# Designing a minibinder for a flavodoxin-like protein

The target is a flavodoxin-like domain-containing protein from Lactobacillaceae.

Target sequence: MKKTLVIYFSLSGTTKAAAESIQENTNADIVRIEPVEPYPEGYSNYSKVGMQQMEAHADVPMKTKIPDLNQYDLIFIGYPTWGGQVPRIFNSLFAENDFSGKRVLPFSTSVSTPFEDTLPSFKEAAGGGVKIVGGFRYRDEAQVQRLLKDNKSSSSFLGLE

Starting binder sequence: MKEIYKKYGGLSLKEVIKEIDKILEPYPEETKKLRKVIKKAKNANELADLFMEQAQELVKIAHKKGDEKFLKDLEIAANIVRIFLMAEQ

The predicted pose of the binder on its target:
């Protein structure tokens, strides 16, 4: 039986907390991804860099080596919402690693921006060969528990339909 | 969006702080400290750092309460801060 993986990017800790909530409720392996060029310290500084990257449609090289994907069949991918979109580091994640045959479930964090706003940029980053099997905006741990309970009690997919 | 940058990117620091205060005024107990603290900001960088420092806990509380209106207003204020920050580069 293959395992579950949580991959996430986080600067402020909000997405880290969401990823940890999922990991705790799924017993998944968890990995945080980082760019080659680290973001500067302080909200004003990294917010400017992040916004510039999104505006420029930048290439953001990834430093992190992720585990061998052959041991997983479900991969949660978590990100903060930047300009209604997925951060550019995820383009490098998908370019450098083969997610073929894996069920990928994105989750976003935001103050209020809905997950659906991020889906076009996530699909662009993932490419046509990645099986995106749902997605949600993380709100709290109770939401995660409900999502997982609903999947255990039905033959439908993980809580999105 | 370019039009959002036009509207808020041309405002002075005092005008931006006034807009944030107006948006958050309906939440007087929750935002009293945030609204007081941001008035101390002397530039766009300081405004952004002070706002985020105060807002993080408010967002957590609002999520737990399911206060969607407060969350939307907090996000509008955060977006104004970010637009102003980019305009002052």
């Amino acid at each position: 039986m293959k395992k579950t993986l949580v991959i996430y990017f986080s600067l402020s800790g909000t997405t880290k907390a969401a990823a940890e909530s999922i990991q705790e409720n799924t017993n998944a392996d968890i990995v945080r991804i980082e760019p080659v060029e680290p973001y500067p310290e302080g909200y004003s500084n990294y917010s400017k860099v992040g916004m510039q990257q999104m505006e420029a449609h930048a290439d953001v090289p990834m430093k992190t080596k992720i585990p061998d994907l052959n041991q997983y069949d479900l991969i949660f991918i978590g990100y903060p919402t930047w300009g209604g979109q997925v951060p550019r580091i995820f383009n490098s994640l998908f370019a450098e690693n083969d997610f073929s045959g894996k069920r990928v479930l994105p989750f976003s964090t935001s103050v209020s921006t809905p997950f659906e706003d991020t889906l076009p940029s996530f699909k662009e980053a993932a490419g046509g060969g990645v099986k995106i099997v749902g997605g949600f905006r993380y709100r709290d741990e109770a939401q995660v528990q409900r999502l997982l309970k609903d999947n255990k009690s039905s033959s439908s997919f993980l809580g999105l339909e | 969006m370019k039009e959002i940058y036009k509207k808020y990117g041309g405002l002075s620091l005092k005008e931006v702080i006034k807009e944030i205060d107006k948006i958050l005024e309906p939440y007087p107990e929750e935002t009293k400290k945030l609204r007081k603290v941001i008035k101390k900001a002397k530039n766009a960088n300081e405004l952004a750092d002070l706002f985020m420092e105060q807002a993080q806990e408010l967002v957590k509380i609002a999520h737990k309460k399911g206060d969607e209106k407060f969350l939307k207003d907090l996000e509008i204020a955060a977006n104004i801060v970010r637009i102003f920050l980019m305009a002052e580069q």

All structures and binding effects described here are computed predictions, and none has been measured.

## The binder's surface and the patch around target S44

Is predicted binding lower or higher after the binder substitution E25->K?

Result: Neither; it is essentially the same. Position 25, in helix 2, has no lasting contact with the target as glutamate or lysine, which probably explains why reversing its charge matters so little. The starting sequence remains the working design, the one each mutant is built from and compared with.

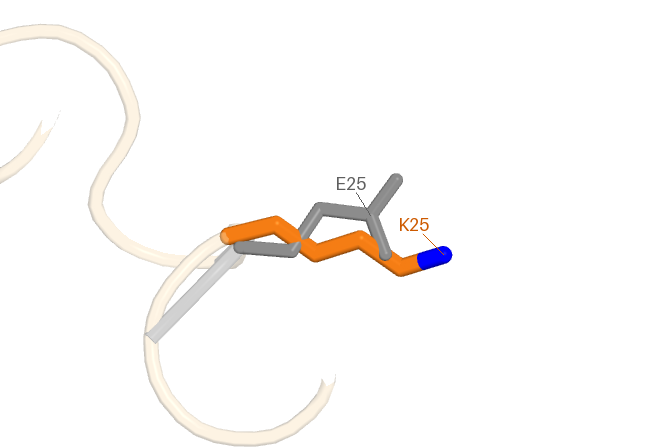
E25->K, with no target residue near enough to draw; close-ups show the old side chain in gray, the new one in orange and target residues in blue. Here and below, any dashes link polar atoms that lie close in one sampled model; the description keeps to bonds found in a majority of the models.

Would a mutant with A48->F and Q89->E be expected to outcompete the working design?

Result: No, it would plausibly lose by a wide margin. A48, in helix 4, nestles against target Y43 and S44, while the terminal Q89 touches target K48 and hydrogen-bonds to target Q52. The mutant cannot be placed reliably on the target. A ring may fit poorly where a methyl group sat, but either substitution could be responsible.

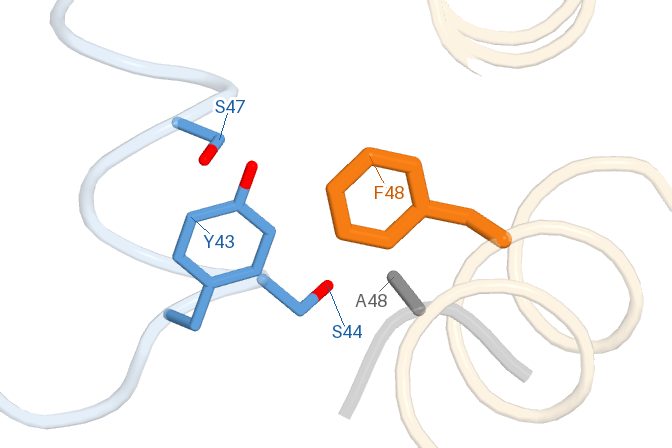
A48->F beside target Y43, S44 and S47.

Does modelled binding get worse or better with D49->Y?

Result: Much worse, most likely. D49, in helix 4, hydrogen-bonds to both the side chain and backbone of target S44. With tyrosine, no dependable complex emerges. A compact carboxylate suits a serine hydroxyl and a backbone amide, and a long aromatic side chain probably cannot reproduce that fit.

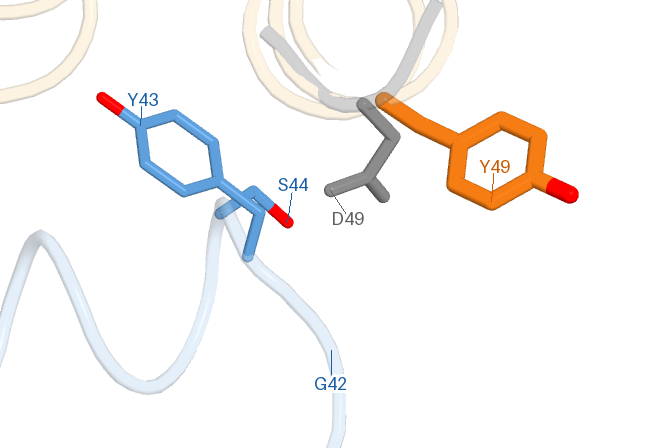
D49->Y, laid onto the earlier design's pose, near target G42, Y43 and S44.

Is L85->W with M86->Q a predicted gain, a loss or neutral for binding?

Result: A large loss. Near the end of helix 5, L85 rests against target S44 and K48, and M86 against target K48, M51 and Q52. The mutant's position on the target is uncertain. Tryptophan adds bulk and glutamine makes a hydrophobic contact polar, and either might disrupt this patch.

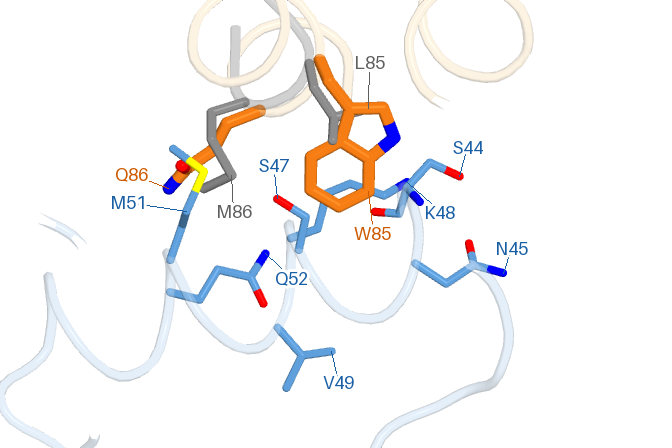
L85->W and M86->Q, laid onto the earlier design's pose, with target S44, K48, M51 and Q52.

Does L85->M with M86->F compromise predicted recognition of the target?

Result: Yes, severely. Both side chains stay hydrophobic, yet their contacts around target K48 give way to an unresolved binding mode. Shape seems to matter here as well as hydrophobicity, though the two effects cannot be separated.

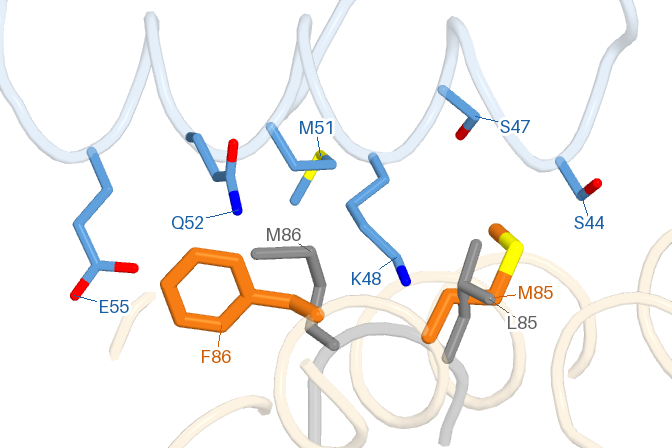
L85->M and M86->F near target S44, K48, M51 and Q52.

## The helix pair between target Y43 and R139

Do Y5->H, D49->E, M52->L and E75->R together leave computed binding unchanged?

Result: No, it falls steeply. Y5, in helix 1, has no steady target contact, but D49 holds target S44 and M52, in helix 4, lies against target Y43. E75, in helix 5, touches target V111 and hydrogen-bonds to the backbone and hydroxyls of target S112 and T113. No convincing complex remains. Arginine cannot accept those bonds as a carboxylate does, making it one suspect among several.

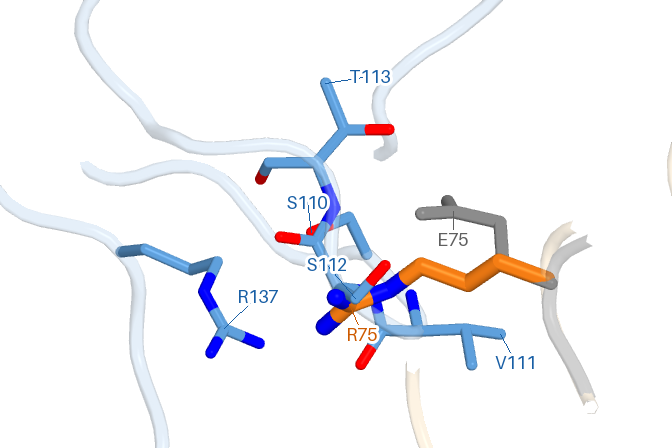
E75->R, laid onto the earlier design's pose, beside target V111, S112, T113 and R137.

Is predicted binding lower or higher after A78->Q?

Result: Higher. A78, in helix 5, makes no steady contact, whereas glutamine just reaches target Y43 and V111. Binder E75 also gains a hydrogen bond to the backbone of target V111. The longer polar side chain may fill a gap between two contact patches, although its own contacts are light. This mutant becomes the working design.

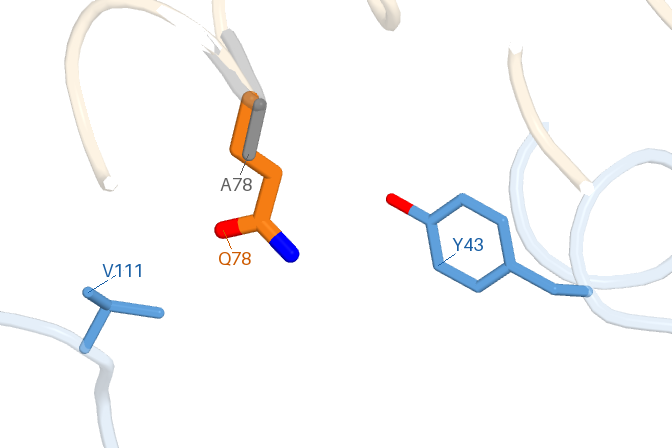
A78->Q with target Y43 and V111.

Would a mutant with D49->Y and L85->F be expected to outcompete the working design?

Result: No, it would plausibly fall far behind. Both original residues touch target S44, and with rings in their place the binder has no well-defined seat. D49->Y is very damaging alone, so this says little about F85.

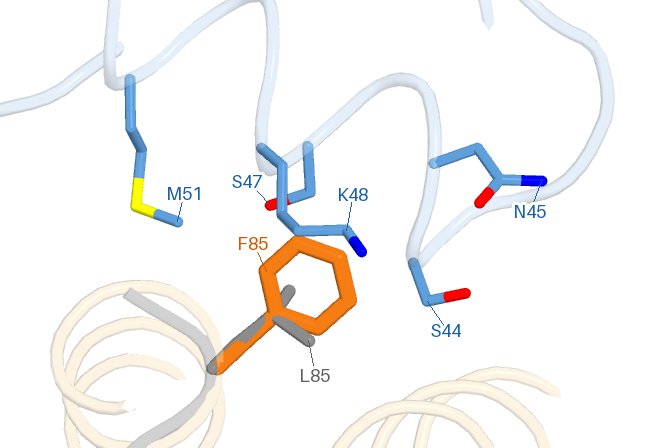
L85->F, laid onto the earlier design's pose, near target S44, S47, K48 and M51.

Does modelled binding get worse or better with K18->E, E29->K, H63->N and D67->N?

Result: Better, most likely. Only position 63, in helix 4, touches the target steadily; the others lie in helix 2, helix 3 and a loop. Histidine hydrogen-bonds to target R137 and the backbone of target V111, while asparagine keeps the R137 bond and leans against target R139. Binder L74 gains contact with target V111, but E68 loses a salt bridge to target R137 and E75 its bond to the V111 backbone.

A neutral amide is a reasonable neighbour for arginines, but these mixed changes do not single out a cause. All four substitutions enter the working design.

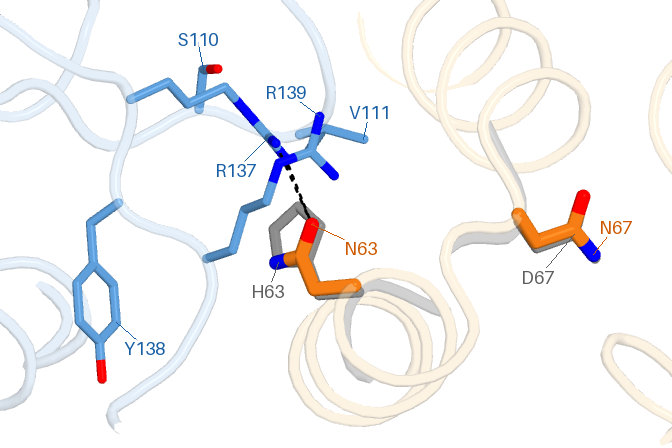
H63->N and D67->N with target V111, R137, Y138 and R139.

## The target helix from Y43 to Q52

Is the combination of A48->Q, N63->K, R82->F and L85->V a predicted gain, a loss or neutral?

Result: A large loss. The original residues touch target Y43, S44, K48 and M51 at one end of the site and target R137 and R139 at the other. The mutant has no trustworthy placement. Lysine near arginines and reshaped packing are both possible causes.

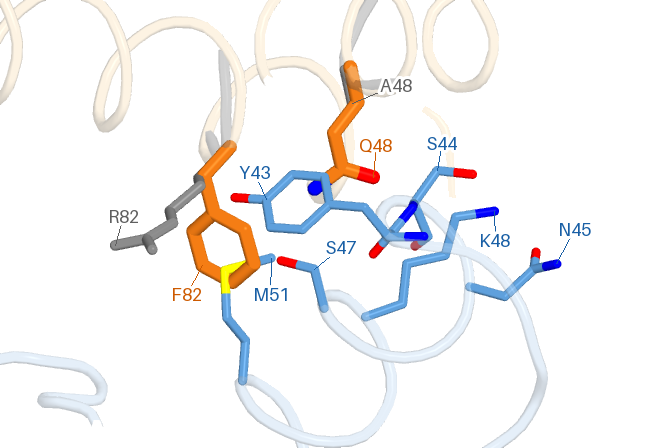
R82->F and A48->Q, laid onto the earlier design's pose, near target Y43, S44 and M51.

Do N45->V, M52->D, V59->S and L85->F together compromise predicted recognition?

Result: Yes, badly. Binder N45 hydrogen-bonds to target K48, while M52 and V59 cover target Y43 and V111, and L85 meets target S44 and K48. The model cannot settle on a new arrangement. Valine cannot supply the side-chain hydrogen bond, and aspartate and serine put polar groups against hydrophobic surfaces, so several changes may contribute.

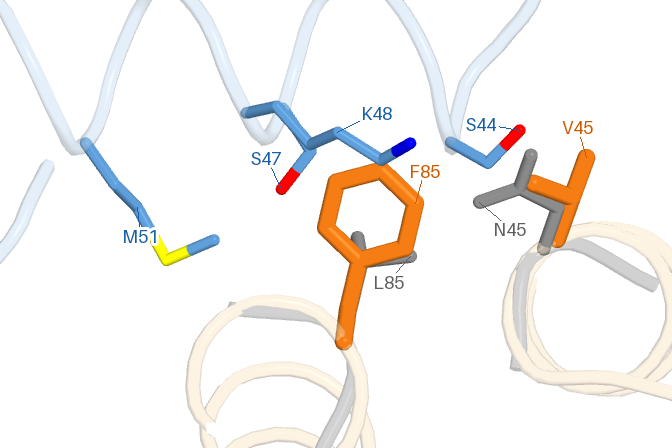
L85->F and N45->V, laid onto the earlier design's pose, near target S44, K48 and M51.

Does G9->K with R82->L leave computed binding unchanged?

Result: No, it goes up. Position 9, in a loop, has no steady target contact before or after. In helix 5, R82 hydrogen-bonded to target Y43 at the start but now touches only target M51, and leucine fits against both. A compact hydrophobic side chain plausibly suits this ring and methionine better than a charged one, although K9 could help indirectly. Both substitutions join the working design.

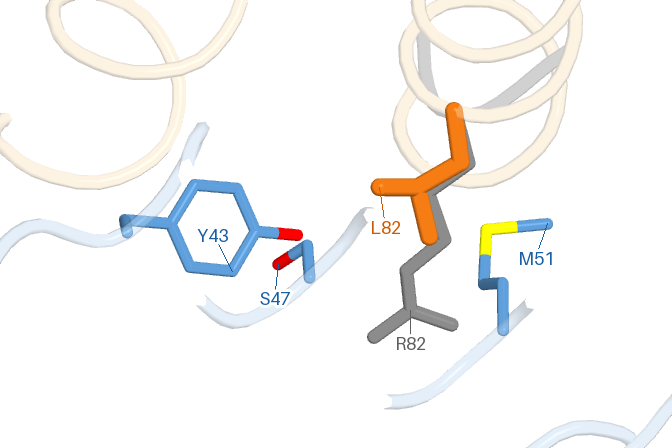
R82->L with target Y43, S47 and M51.

Is predicted binding lower or higher after A48->W?

Result: Lower. Tryptophan keeps alanine's contacts with target Y43 and S44 and adds hydrogen bonds to target S47 and the Y43 backbone. Binder Q56 also reaches target Y43. However, binder L82 loses contact with that tyrosine, and binder K64 with target D140. The large ring may shift the binder enough to cost more than its new contacts provide, so A48 stays.

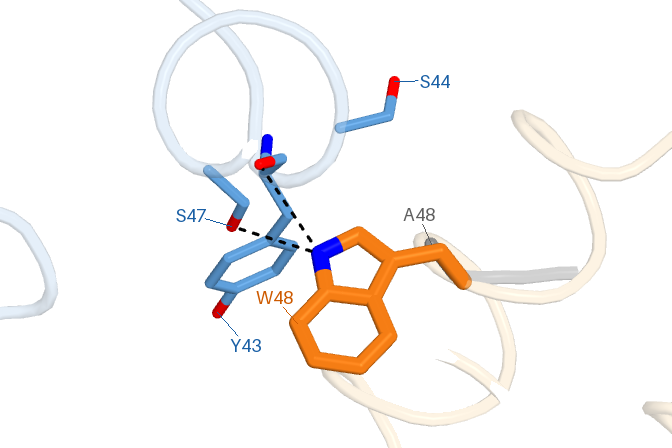
A48->W beside target Y43, S44 and S47.

Would a mutant with N45->E and Q89->R be expected to outcompete the working design?

Result: Plausibly not; they look evenly matched. At binder position 45, in helix 4, glutamate still touches target S44 and turns the hydrogen bond with target K48 into a salt bridge. R89 loses glutamine's contact with the same lysine. The effects may cancel, or both may be small. Neither substitution is kept.

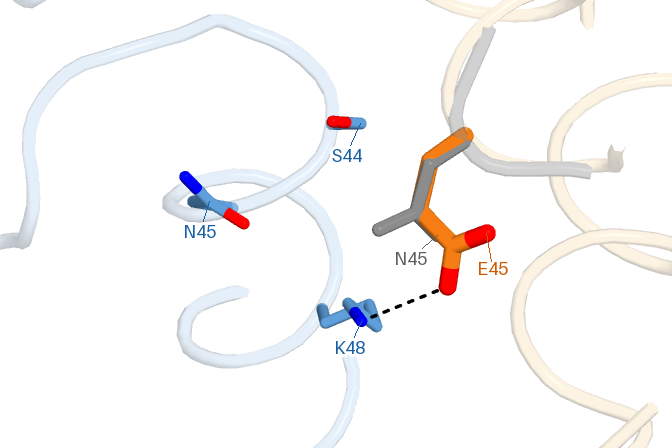
N45->E with target S44, N45 and K48.

## Target S110 to T113 and the neighbouring contacts

Does modelled binding get worse or better with K72->L?

Result: Most likely neither. Lysine and leucine alike only graze target S112 from helix 5, so there seems to be little surface for a hydrophobic side chain to bury. The working design keeps K72.

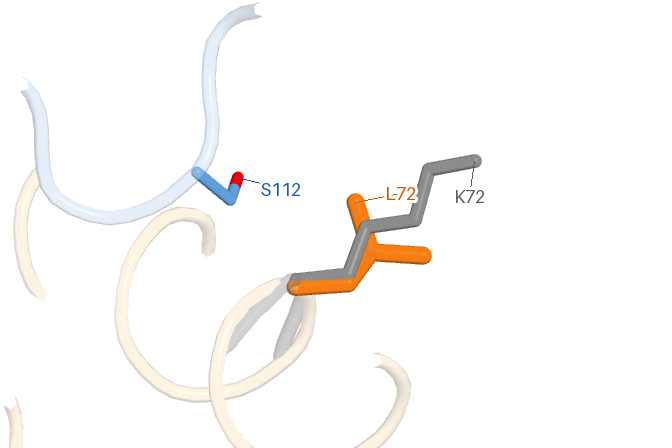
K72->L beside target S112.

Is N63->K with M86->F a predicted gain, a loss or neutral?

Result: A loss. K63 trades asparagine's contacts with target R137 and R139 for a hydrogen bond to the backbone of target S110, and brings a positive charge close to R137. F86 keeps target M51 and Q52 and reaches target E55, but leaves target K48.

Binder E75 regains its bond to the target V111 backbone, while binder N45, Q56 and K64 lose their links to target K48, S12 and D140, respectively. Charge repulsion and altered packing could both play a part.

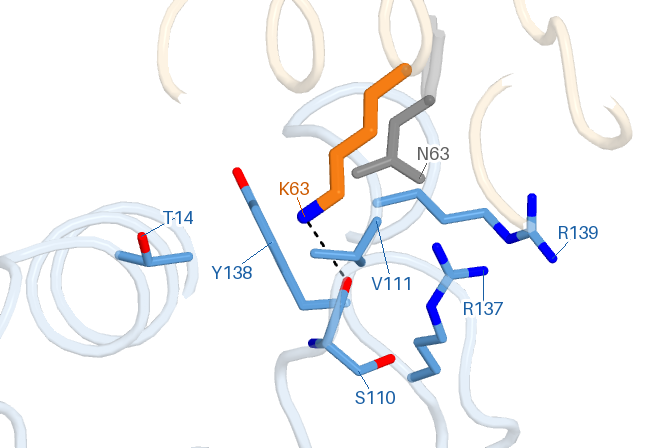
N63->K with target S110, V111, R137 and R139.

Does Q78->I with L82->F compromise predicted recognition?

Result: Yes, greatly. In the working design, Q78 now hydrogen-bonds to target Y43, and L82 touches target Y43 and M51. I78 instead lies against target V111 and F82 retains only M51, so both lose the tyrosine. Binder D49 gains a bond to its backbone, but binder A48, K64 and L74 lose contact with target S44, D140 and V111, respectively. The pattern suggests that engaging Y43 matters more than simply adding hydrophobic bulk.

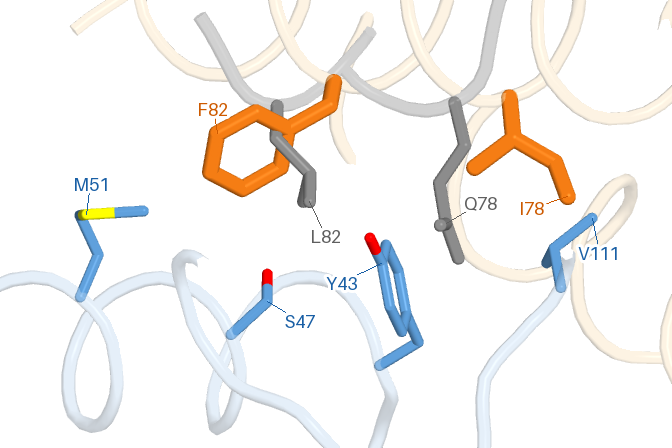
Q78->I and L82->F with target Y43, M51 and V111.

Does E75->A with Q78->K leave computed binding unchanged?

Result: No, it goes down. A75 still touches target V111 but has none of glutamate's hydrogen bonds to target S112 and T113. K78 only brushes target Y43 and V111, without glutamine's hydrogen bond, and binder L74 slips off V111. The lost polar contacts are a likely explanation, though each substitution's share is unknown.

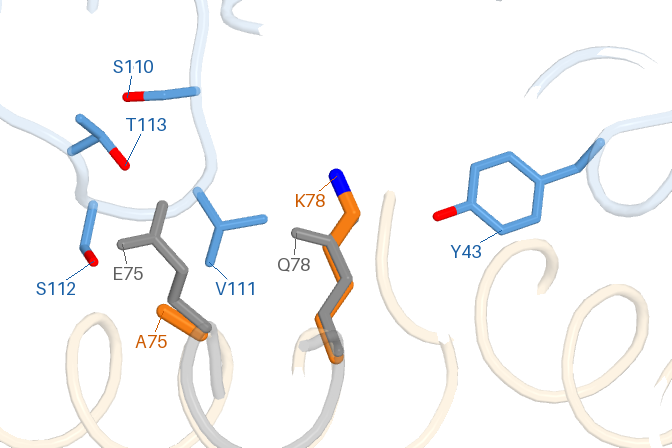
E75->A and Q78->K with target Y43, V111, S112 and T113.

## What the target wants from a binder

The best design overall is the working design reached with G9->K and R82->L, which also carries K18->E, E29->K, H63->N, D67->N and A78->Q. It is predicted to bind far better than the starting design, with a confidently modelled interface.

Final binder sequence: MKEIYKKYKGLSLKEVIEEIDKILEPYPKETKKLRKVIKKAKNANELADLFMEQAQELVKIANKKGNEKFLKDLEIAQNIVLIFLMAEQ

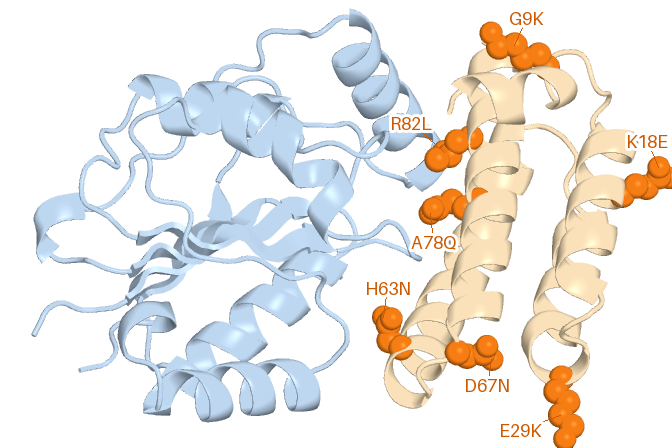
The final complex, with the target in pale blue, the binder in pale orange and side chains that differ from the start as orange spheres.

The predictions favor a close fit of binder helices 4 and 5 around target Y43. A small A48 and hydrophobic M52 and L82 lie against it, while Q78 supplies a hydrogen bond. Next door, the compact carboxylate of D49 holds target S44, and aliphatic L85 and flexible M86 cover the stretch around target K48 and M51. The evidence for that last pair comes only from combined substitutions.

Across the site, the favored arrangement surrounds target V111 with hydrophobic binder residues V59, L71 and L74, and offers the carboxylate of E75 to target S112 and T113. Target R137 and R139 are met by the binder's neutral N63 and acidic E68. Binder positions 25 and 72 tolerate the changes tried, as do 45 and 89 when changed together.

The predictions argue against tryptophan at binder position 48 and tyrosine at 49. Less directly, they discourage aromatic rings at 82, 85 and 86, positive charge at 63, and substitutions that give up the hydrogen bonds of E75 or Q78.